Nanobody substitutions against the Neorickettsia ribonuclease P protein

The target is the protein component of Neorickettsia ribonuclease P, the enzyme that trims precursor tRNAs. Its site combines hydrophobic strand residues with a polar helix and loops, and is rich in arginine.

Target sequence: MRLRGVKILSGRTFRYYQCNSFGCRSGSILLLISRGTTVEPVVGFIVTKKVGSAVKRNKVRRKLRGLLPFLVSMKKLLNRAYIFIPSPASVFSDFSAMREDVLSCLERAGRSH

Starting nanobody: QVQLQESGGGTVQPGGSLKLSCSAAPEGGSTILSMGWFRQAPGQEREFVAGILFVIDRPYYADSVKGRFTISRDNAMNAVYLQMNSVKAEDTAVYYCAAQLENDPGNIFRDVKYWGQGTQVTVSS

Here is the predicted structure of the unmutated complex.
Amino acid sequence: MRLRGVKILSGRTFRYYQCNSFGCRSGSILLLISRGTTVEPVVGFIVTKKVGSAVKRNKVRRKLRGLLPFLVSMKKLLNRAYIFIPSPASVFSDFSAMREDVLSCLERAGRSH
Amino acid sequence: QVQLQESGGGTVQPGGSLKLSCSAAPEGGSTILSMGWFRQAPGQEREFVAGILFVIDRPYYADSVKGRFTISRDNAMNAVYLQMNSVKAEDTAVYYCAAQLENDPGNIFRDVKYWGQGTQVTVSS
């Protein structure tokens, strides 16, 4: 399955990369990034109940998904798995703040890996 | 940095139960990403047993312990427990508490940097 042209993690692959990744946090976003390469960029989202009500979780989820076209156009996604895990504070982040958090994680990951 | 303290090791009969405890004291406001347990039998490499990824509160188990061991987390603090049920002779090992911090470069449950001193578990009849 694809979203905004990006392959979406599902099933066993999703569970596998929860353990076979390193973590990078900036602000309200934790990003799990695989060290191993994938055939193409693949993304997943975990929005836990700690974020809030279903309405709040869906709003955060939509904002995160809305970043995908930008990340693709700016060539920020490598051939790796990326799992986006927003904290409860993300409910109060606007799109621009959330984008900066994700970009910060991606930049730091590129320098380390 | 994070300091880890284990307790609860000892001798148990096959088929018995034992509970291990570990608490973490992260320094400088560091945030723990995961905690778990590894074990090392004589002449063997240290192997993953069970762990919890804190941000999503999700437990993970090695195949050899699924259904017999349960990892849990204290709701108040950076502490984890390993409930070992239906123990076998093969479970005899030194059990090490392990932790990983957010922004450390290692893979979760693979490239562990912070370890406890270890606690011996011996399964004998």

All structures and binding effects here are predictions from modelled interfaces, not measurements. Numbering is sequential along each chain, and residues belong to the nanobody unless marked as the target's.

At the start, CDR2 reaches target Leu30, Ile46, Thr48 and Ile85 and the helix carrying target Arg15, Gln18 and Cys19. CDR3 runs along target Asn20 to Arg25 and meets target Arg35. Each step is compared with the current lead, initially this design.

With Arg110 to Lys in CDR3, the interface is predicted to bind about the same. Both long, positive side chains hydrogen-bond to target Asn20, so either seems to serve. The lead keeps Arg.

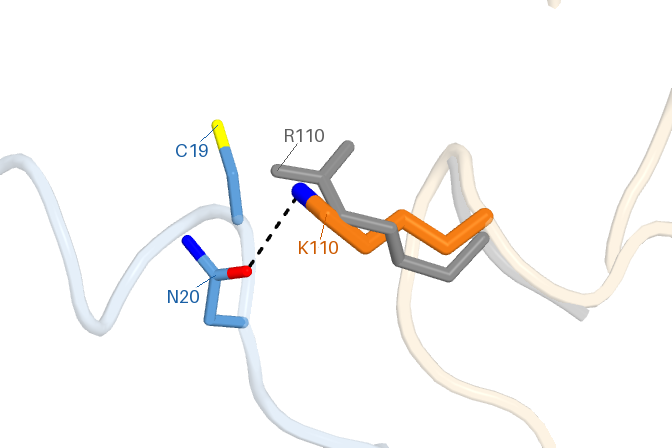
Arg110 to Lys near target Cys19 and Asn20, with the old side chain gray, the new one orange and target residues blue. Dashes in these pictures mark polar contacts in a single prediction; the text goes by what most predictions agree on, which may be fewer bonds.

For Asp104 to Trp in CDR3, the binding outlook is likely negative. Asp only grazes target Phe22 and Gly23, and Trp just brushes the latter. Asn107 shifts from target Ser21 and Arg35 to target Asn20, suggesting that the bulky ring disturbs the loop. It is not kept.

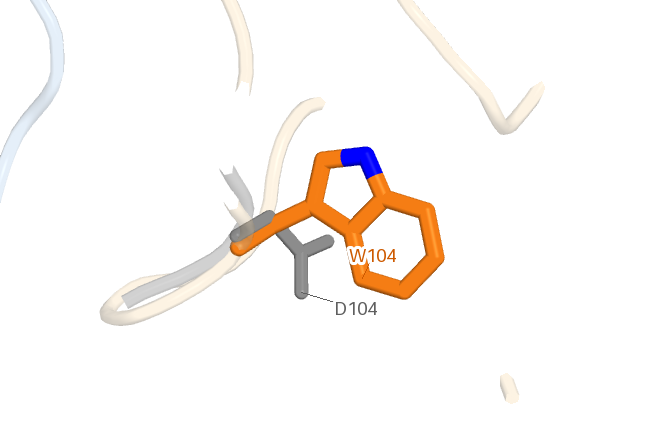
Asp104 to Trp, with no target residue close enough to draw.

The predicted consequence of Val55 to Thr with Arg58 to Tyr, both in CDR2, is greatly weakened binding. The variant has no reliable modelled position on the target. Val55 lies against target Leu30 and Ile85, where a hydroxyl may be unwelcome, but the effects cannot be separated. Both are dropped.

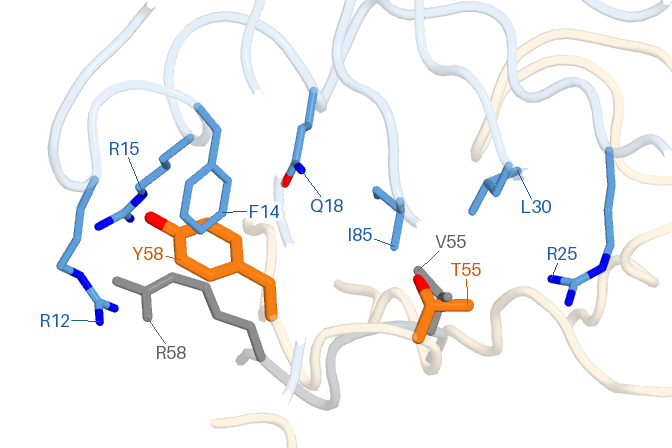
Val55 to Thr and Arg58 to Tyr, with target residues including Arg15, Gln18, Leu30 and Ile85.

The Asn103 to Trp variant is predicted to bind far worse. Asn103, in CDR3, hydrogen-bonds to the backbone of target Gly23 and Arg25, and to target Arg108. With Trp no dependable pose emerges, perhaps because the ring cannot fit this polar network. Asn stays.

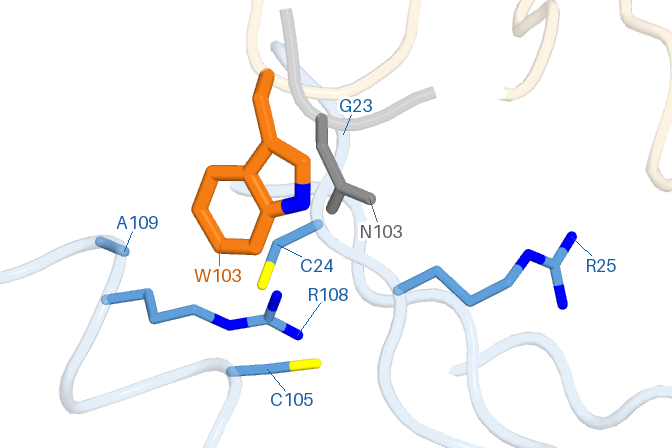
Asn103 to Trp near target Gly23, Cys24, Arg25 and Arg108.

For Leu101 to Arg, Asn107 to Ile and Lys113 to Arg in CDR3, the binding outlook is likely positive. Ile107 keeps Asn's contacts with target Ser21 and Arg35 and adds target Asn20 and Phe22, though Asn103 loses its backbone bond to target Gly23. Neither new arginine steadily touches the target. Broader hydrophobic packing is a plausible cause, but no substitution is isolated. This becomes the current lead.

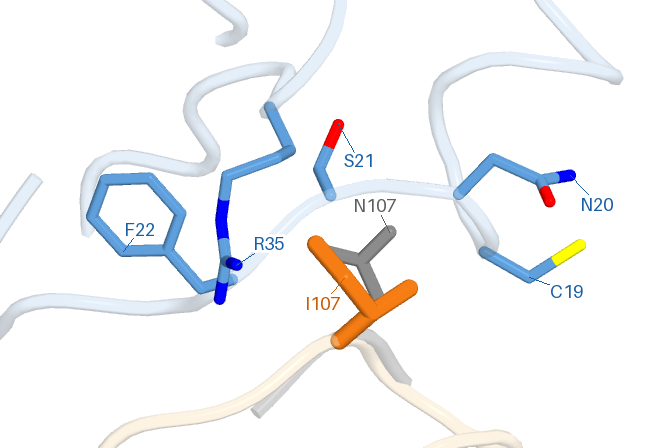
Asn107 to Ile among target Asn20, Ser21, Phe22 and Arg35.

The expected consequence of Ile56 to Leu and Pro59 to Arg in CDR2, with Phe109 to Ile in CDR3, is much weaker binding. Leu56 keeps target Ile46 and Ile85 but misses target Thr48. Position 59 loses its backbone hydrogen bond to target Arg15, position 109 leaves target Cys19, and Tyr60 loosens its hold on the helix. Any of these could matter, and none of the substitutions is kept.

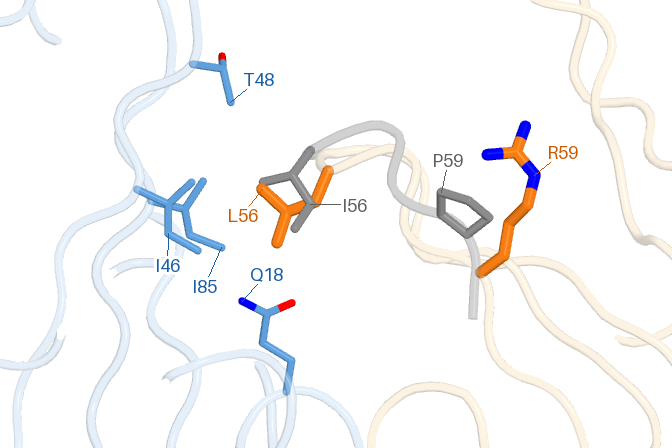
Ile56 to Leu and Pro59 to Arg, with target Gln18, Ile46, Thr48 and Ile85.

With Leu53 to His and Ile56 to Lys in CDR2, plus Ile108 to Met in CDR3, the interface is predicted to bind far worse. No convincing pose is found. Lys would bring charge to the hydrophobic patch at target Ile46 and Ile85, but disturbing Ile108's packing on target Cys19 and Ser21, or Leu53's light contacts, may also contribute. The lead stands.

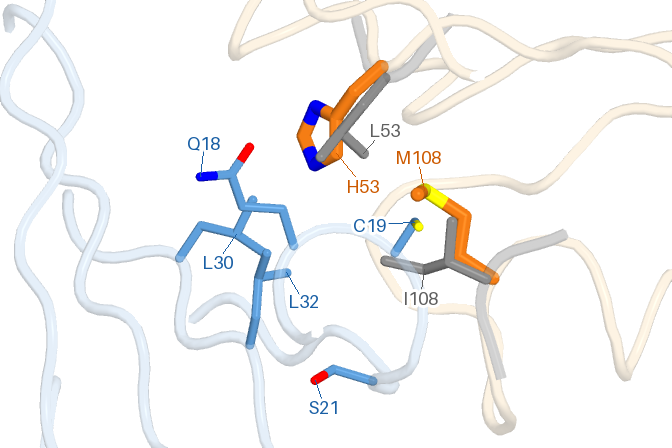
Ile108 to Met and Leu53 to His, laid onto the earlier design's pose near target Gln18, Cys19, Ser21, Leu30 and Leu32.

For Arg58 to Tyr with Arg110 to Thr, the binding outlook is likely very negative. Tyr58 removes a like-charge pairing with target Arg15 and packs against it, but gives up a hydrogen bond to target Gln18. Tyr60 loses target Arg15, possibly displaced, and Asp111 loses its salt bridge to target Arg35. Thr110 makes no steady contact. Both are discarded.

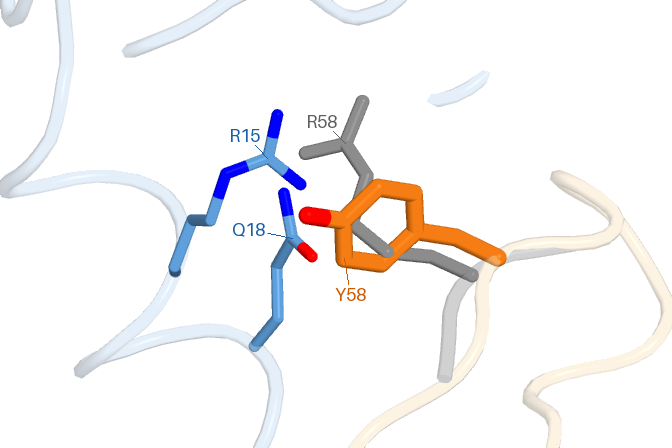
Arg58 to Tyr beside target Arg15 and Gln18.

The predicted consequence of Ser30 to Phe in CDR1 is preserved binding. Neither side chain steadily reaches the target, so the ring apparently has nothing to pack against. Ser stays.

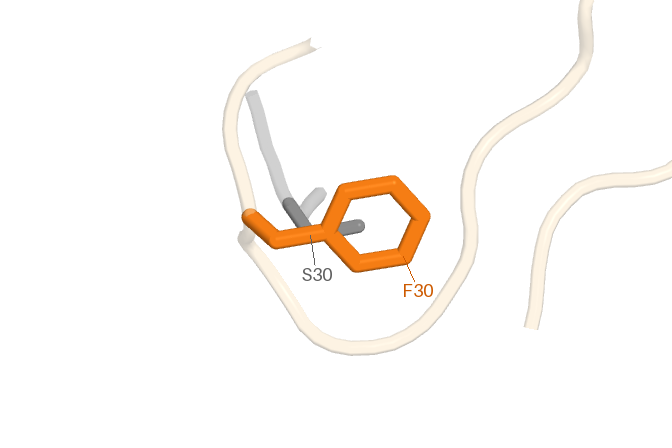
Ser30 to Phe, with no target residue within drawing range.

The Arg58 to Ser variant is predicted to bind worse. Ser still hydrogen-bonds to target Gln18 and removes the like charge near target Arg15, yet Tyr60 loses its packing on the arginine and its bond to the glutamine. Arg58 may help position Tyr60, and it is retained.

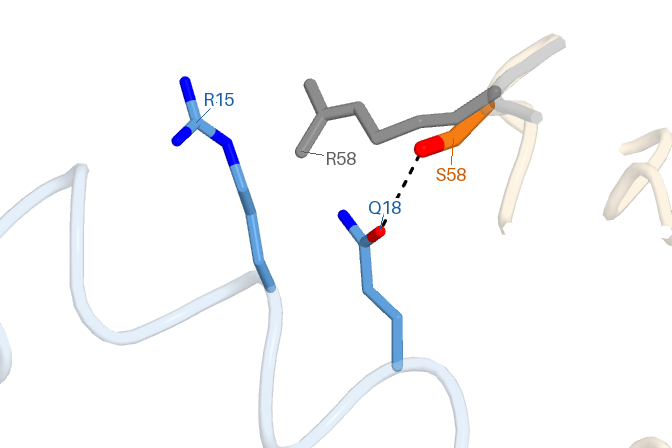
Arg58 to Ser beside target Arg15 and Gln18.

For Tyr60 to Gln in CDR2, the binding outlook is likely strongly negative. Tyr lies across target Arg15, Gln18 and Cys19 and hydrogen-bonds to the glutamine, whereas Gln reaches only the cysteine. The broad ring seems necessary to cover this helix, and Tyr stays.

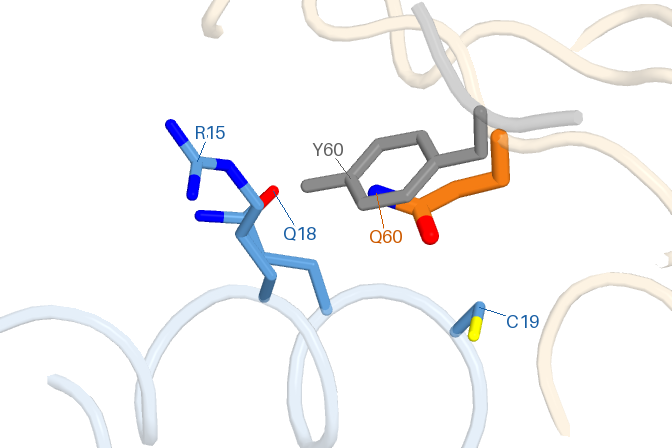
Tyr60 to Gln against target Arg15, Gln18 and Cys19.

The modelled consequence of Arg58 to Ser, Asp104 to Glu and Ile107 to Val is weakened binding. Glu104 makes no steady contact, and Val107 retains only target Arg35. Tyr60 again loses contacts with target Arg15 and Gln18, as with Ser58 alone, so that substitution may be enough to explain the decline. The lead is unchanged.

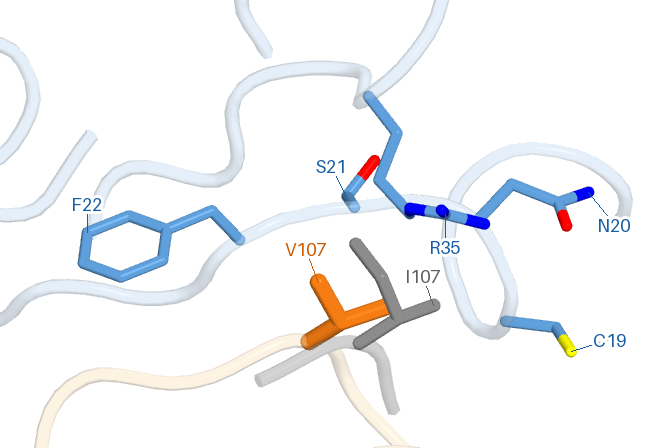
Ile107 to Val near target Asn20, Ser21, Phe22 and Arg35.

With Val112 to Pro in CDR3, the interface is predicted to bind better. Neither residue steadily touches the target, so Pro may act by restricting the loop's shape. Asn103 regains its backbone bond to target Gly23, Glu102 reaches target Leu30, and Leu33 meets target Leu32, although Asp111's salt bridge is lost. This is now the current lead.

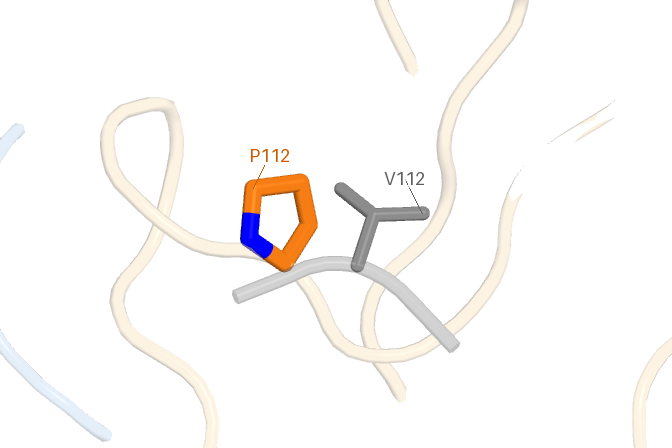
Val112 to Pro, with no target residue near enough to show.

For Glu102 to Gln in CDR3, the binding outlook is likely negative. The salt bridge to target Arg25 becomes a hydrogen bond, and packing on target Leu30 disappears. The side chains are similar in size, which points to the charge as important. Glu stays.

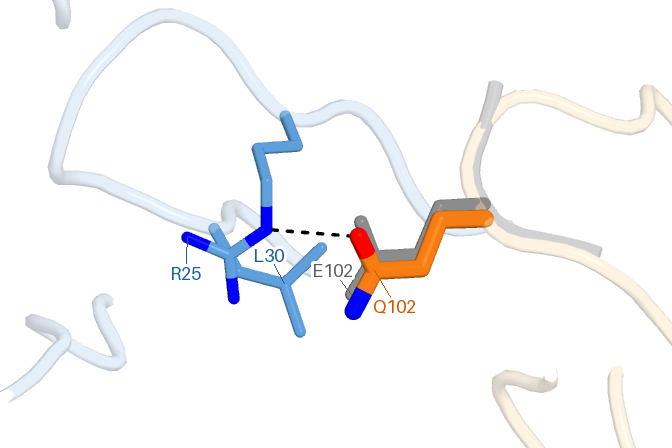
Glu102 to Gln beside target Arg25 and Leu30.

The predicted consequence of Pro59 to Thr with Phe109 to Ser is strengthened binding. Pro59 has no steady contact in the current lead, while Thr makes a backbone hydrogen bond to target Arg15. Ser109 still packs on target Cys19 and adds hydrogen bonds to its backbone and to target Asn20. Arg110 gains a bond to target Tyr16, though Ile108 leaves target Ser21. The new polar bonds may outweigh that loss, and the pair enters the current lead together.

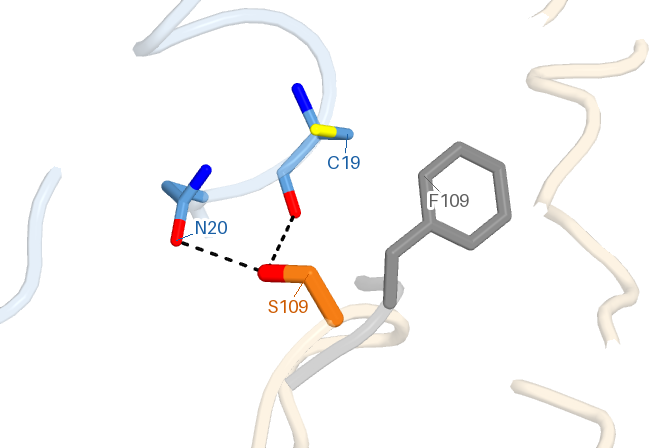
Phe109 to Ser beside target Cys19 and Asn20.

The Thr59 to Glu variant is predicted to bind no differently. The bond to target Arg15 persists, as suits a backbone contact, and the added charge forms no salt bridge. Thr is kept.

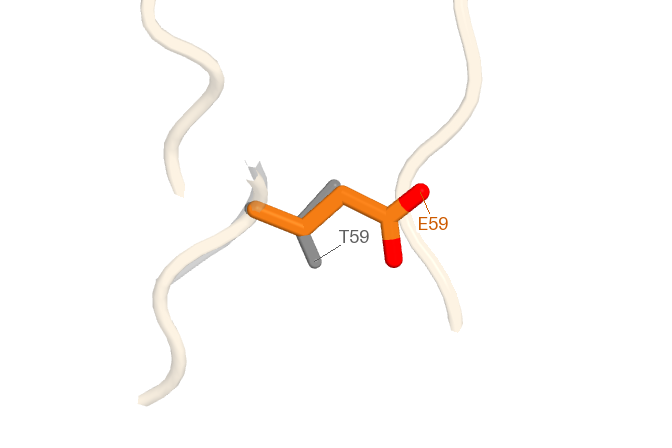
Thr59 to Glu, with no target residue close enough to draw.

For Ile107 to Val alone, the binding outlook is likely neutral. Val here covers target Asn20, Ser21, Phe22 and Arg35 just as Ile does, so the smaller branched side chain seems sufficient in this lead. Ile is kept.

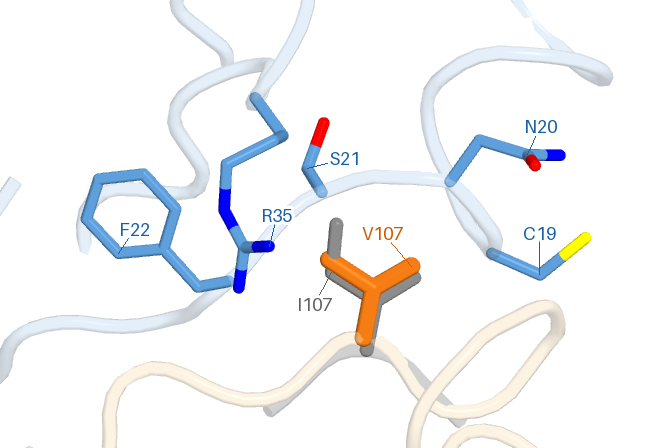
Ile107 to Val among target Asn20, Ser21, Phe22 and Arg35.

The best design carries Pro59 to Thr, Leu101 to Arg, Asn107 to Ile, Phe109 to Ser, Val112 to Pro and Lys113 to Arg. It has a confidently modelled interface and is predicted to bind far better than the start.

Final nanobody: QVQLQESGGGTVQPGGSLKLSCSAAPEGGSTILSMGWFRQAPGQEREFVAGILFVIDRTYYADSVKGRFTISRDNAMNAVYLQMNSVKAEDTAVYYCAAQRENDPGIISRDPRYWGQGTQVTVSS

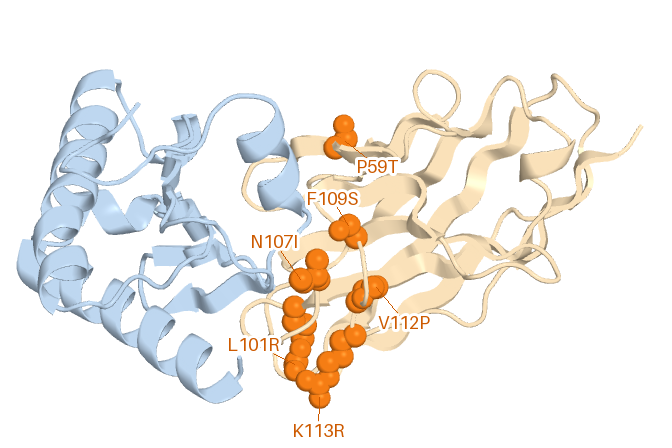
The final complex, with the target pale blue, the nanobody pale orange and side chains that differ from the start as orange spheres.

In CDR2, the predictions favor Tyr60 across the target helix, with Arg58 beside it despite the nearby positive charge. They also favor keeping hydrophobic Val55 and Ile56 around target Ile85, though those positions change only in combinations. In CDR3, they favor an acid at 102 for target Arg25, a compact hydrogen-bonding Asn103, Ile or Val at 107, and Pro112 away from the interface. Small, polar Ser109 is favored together with Thr59, where Glu serves about equally. The predictions argue against Trp at 103 or 104, neutralizing Glu102, shortening Arg58 to Ser and removing the ring of Tyr60.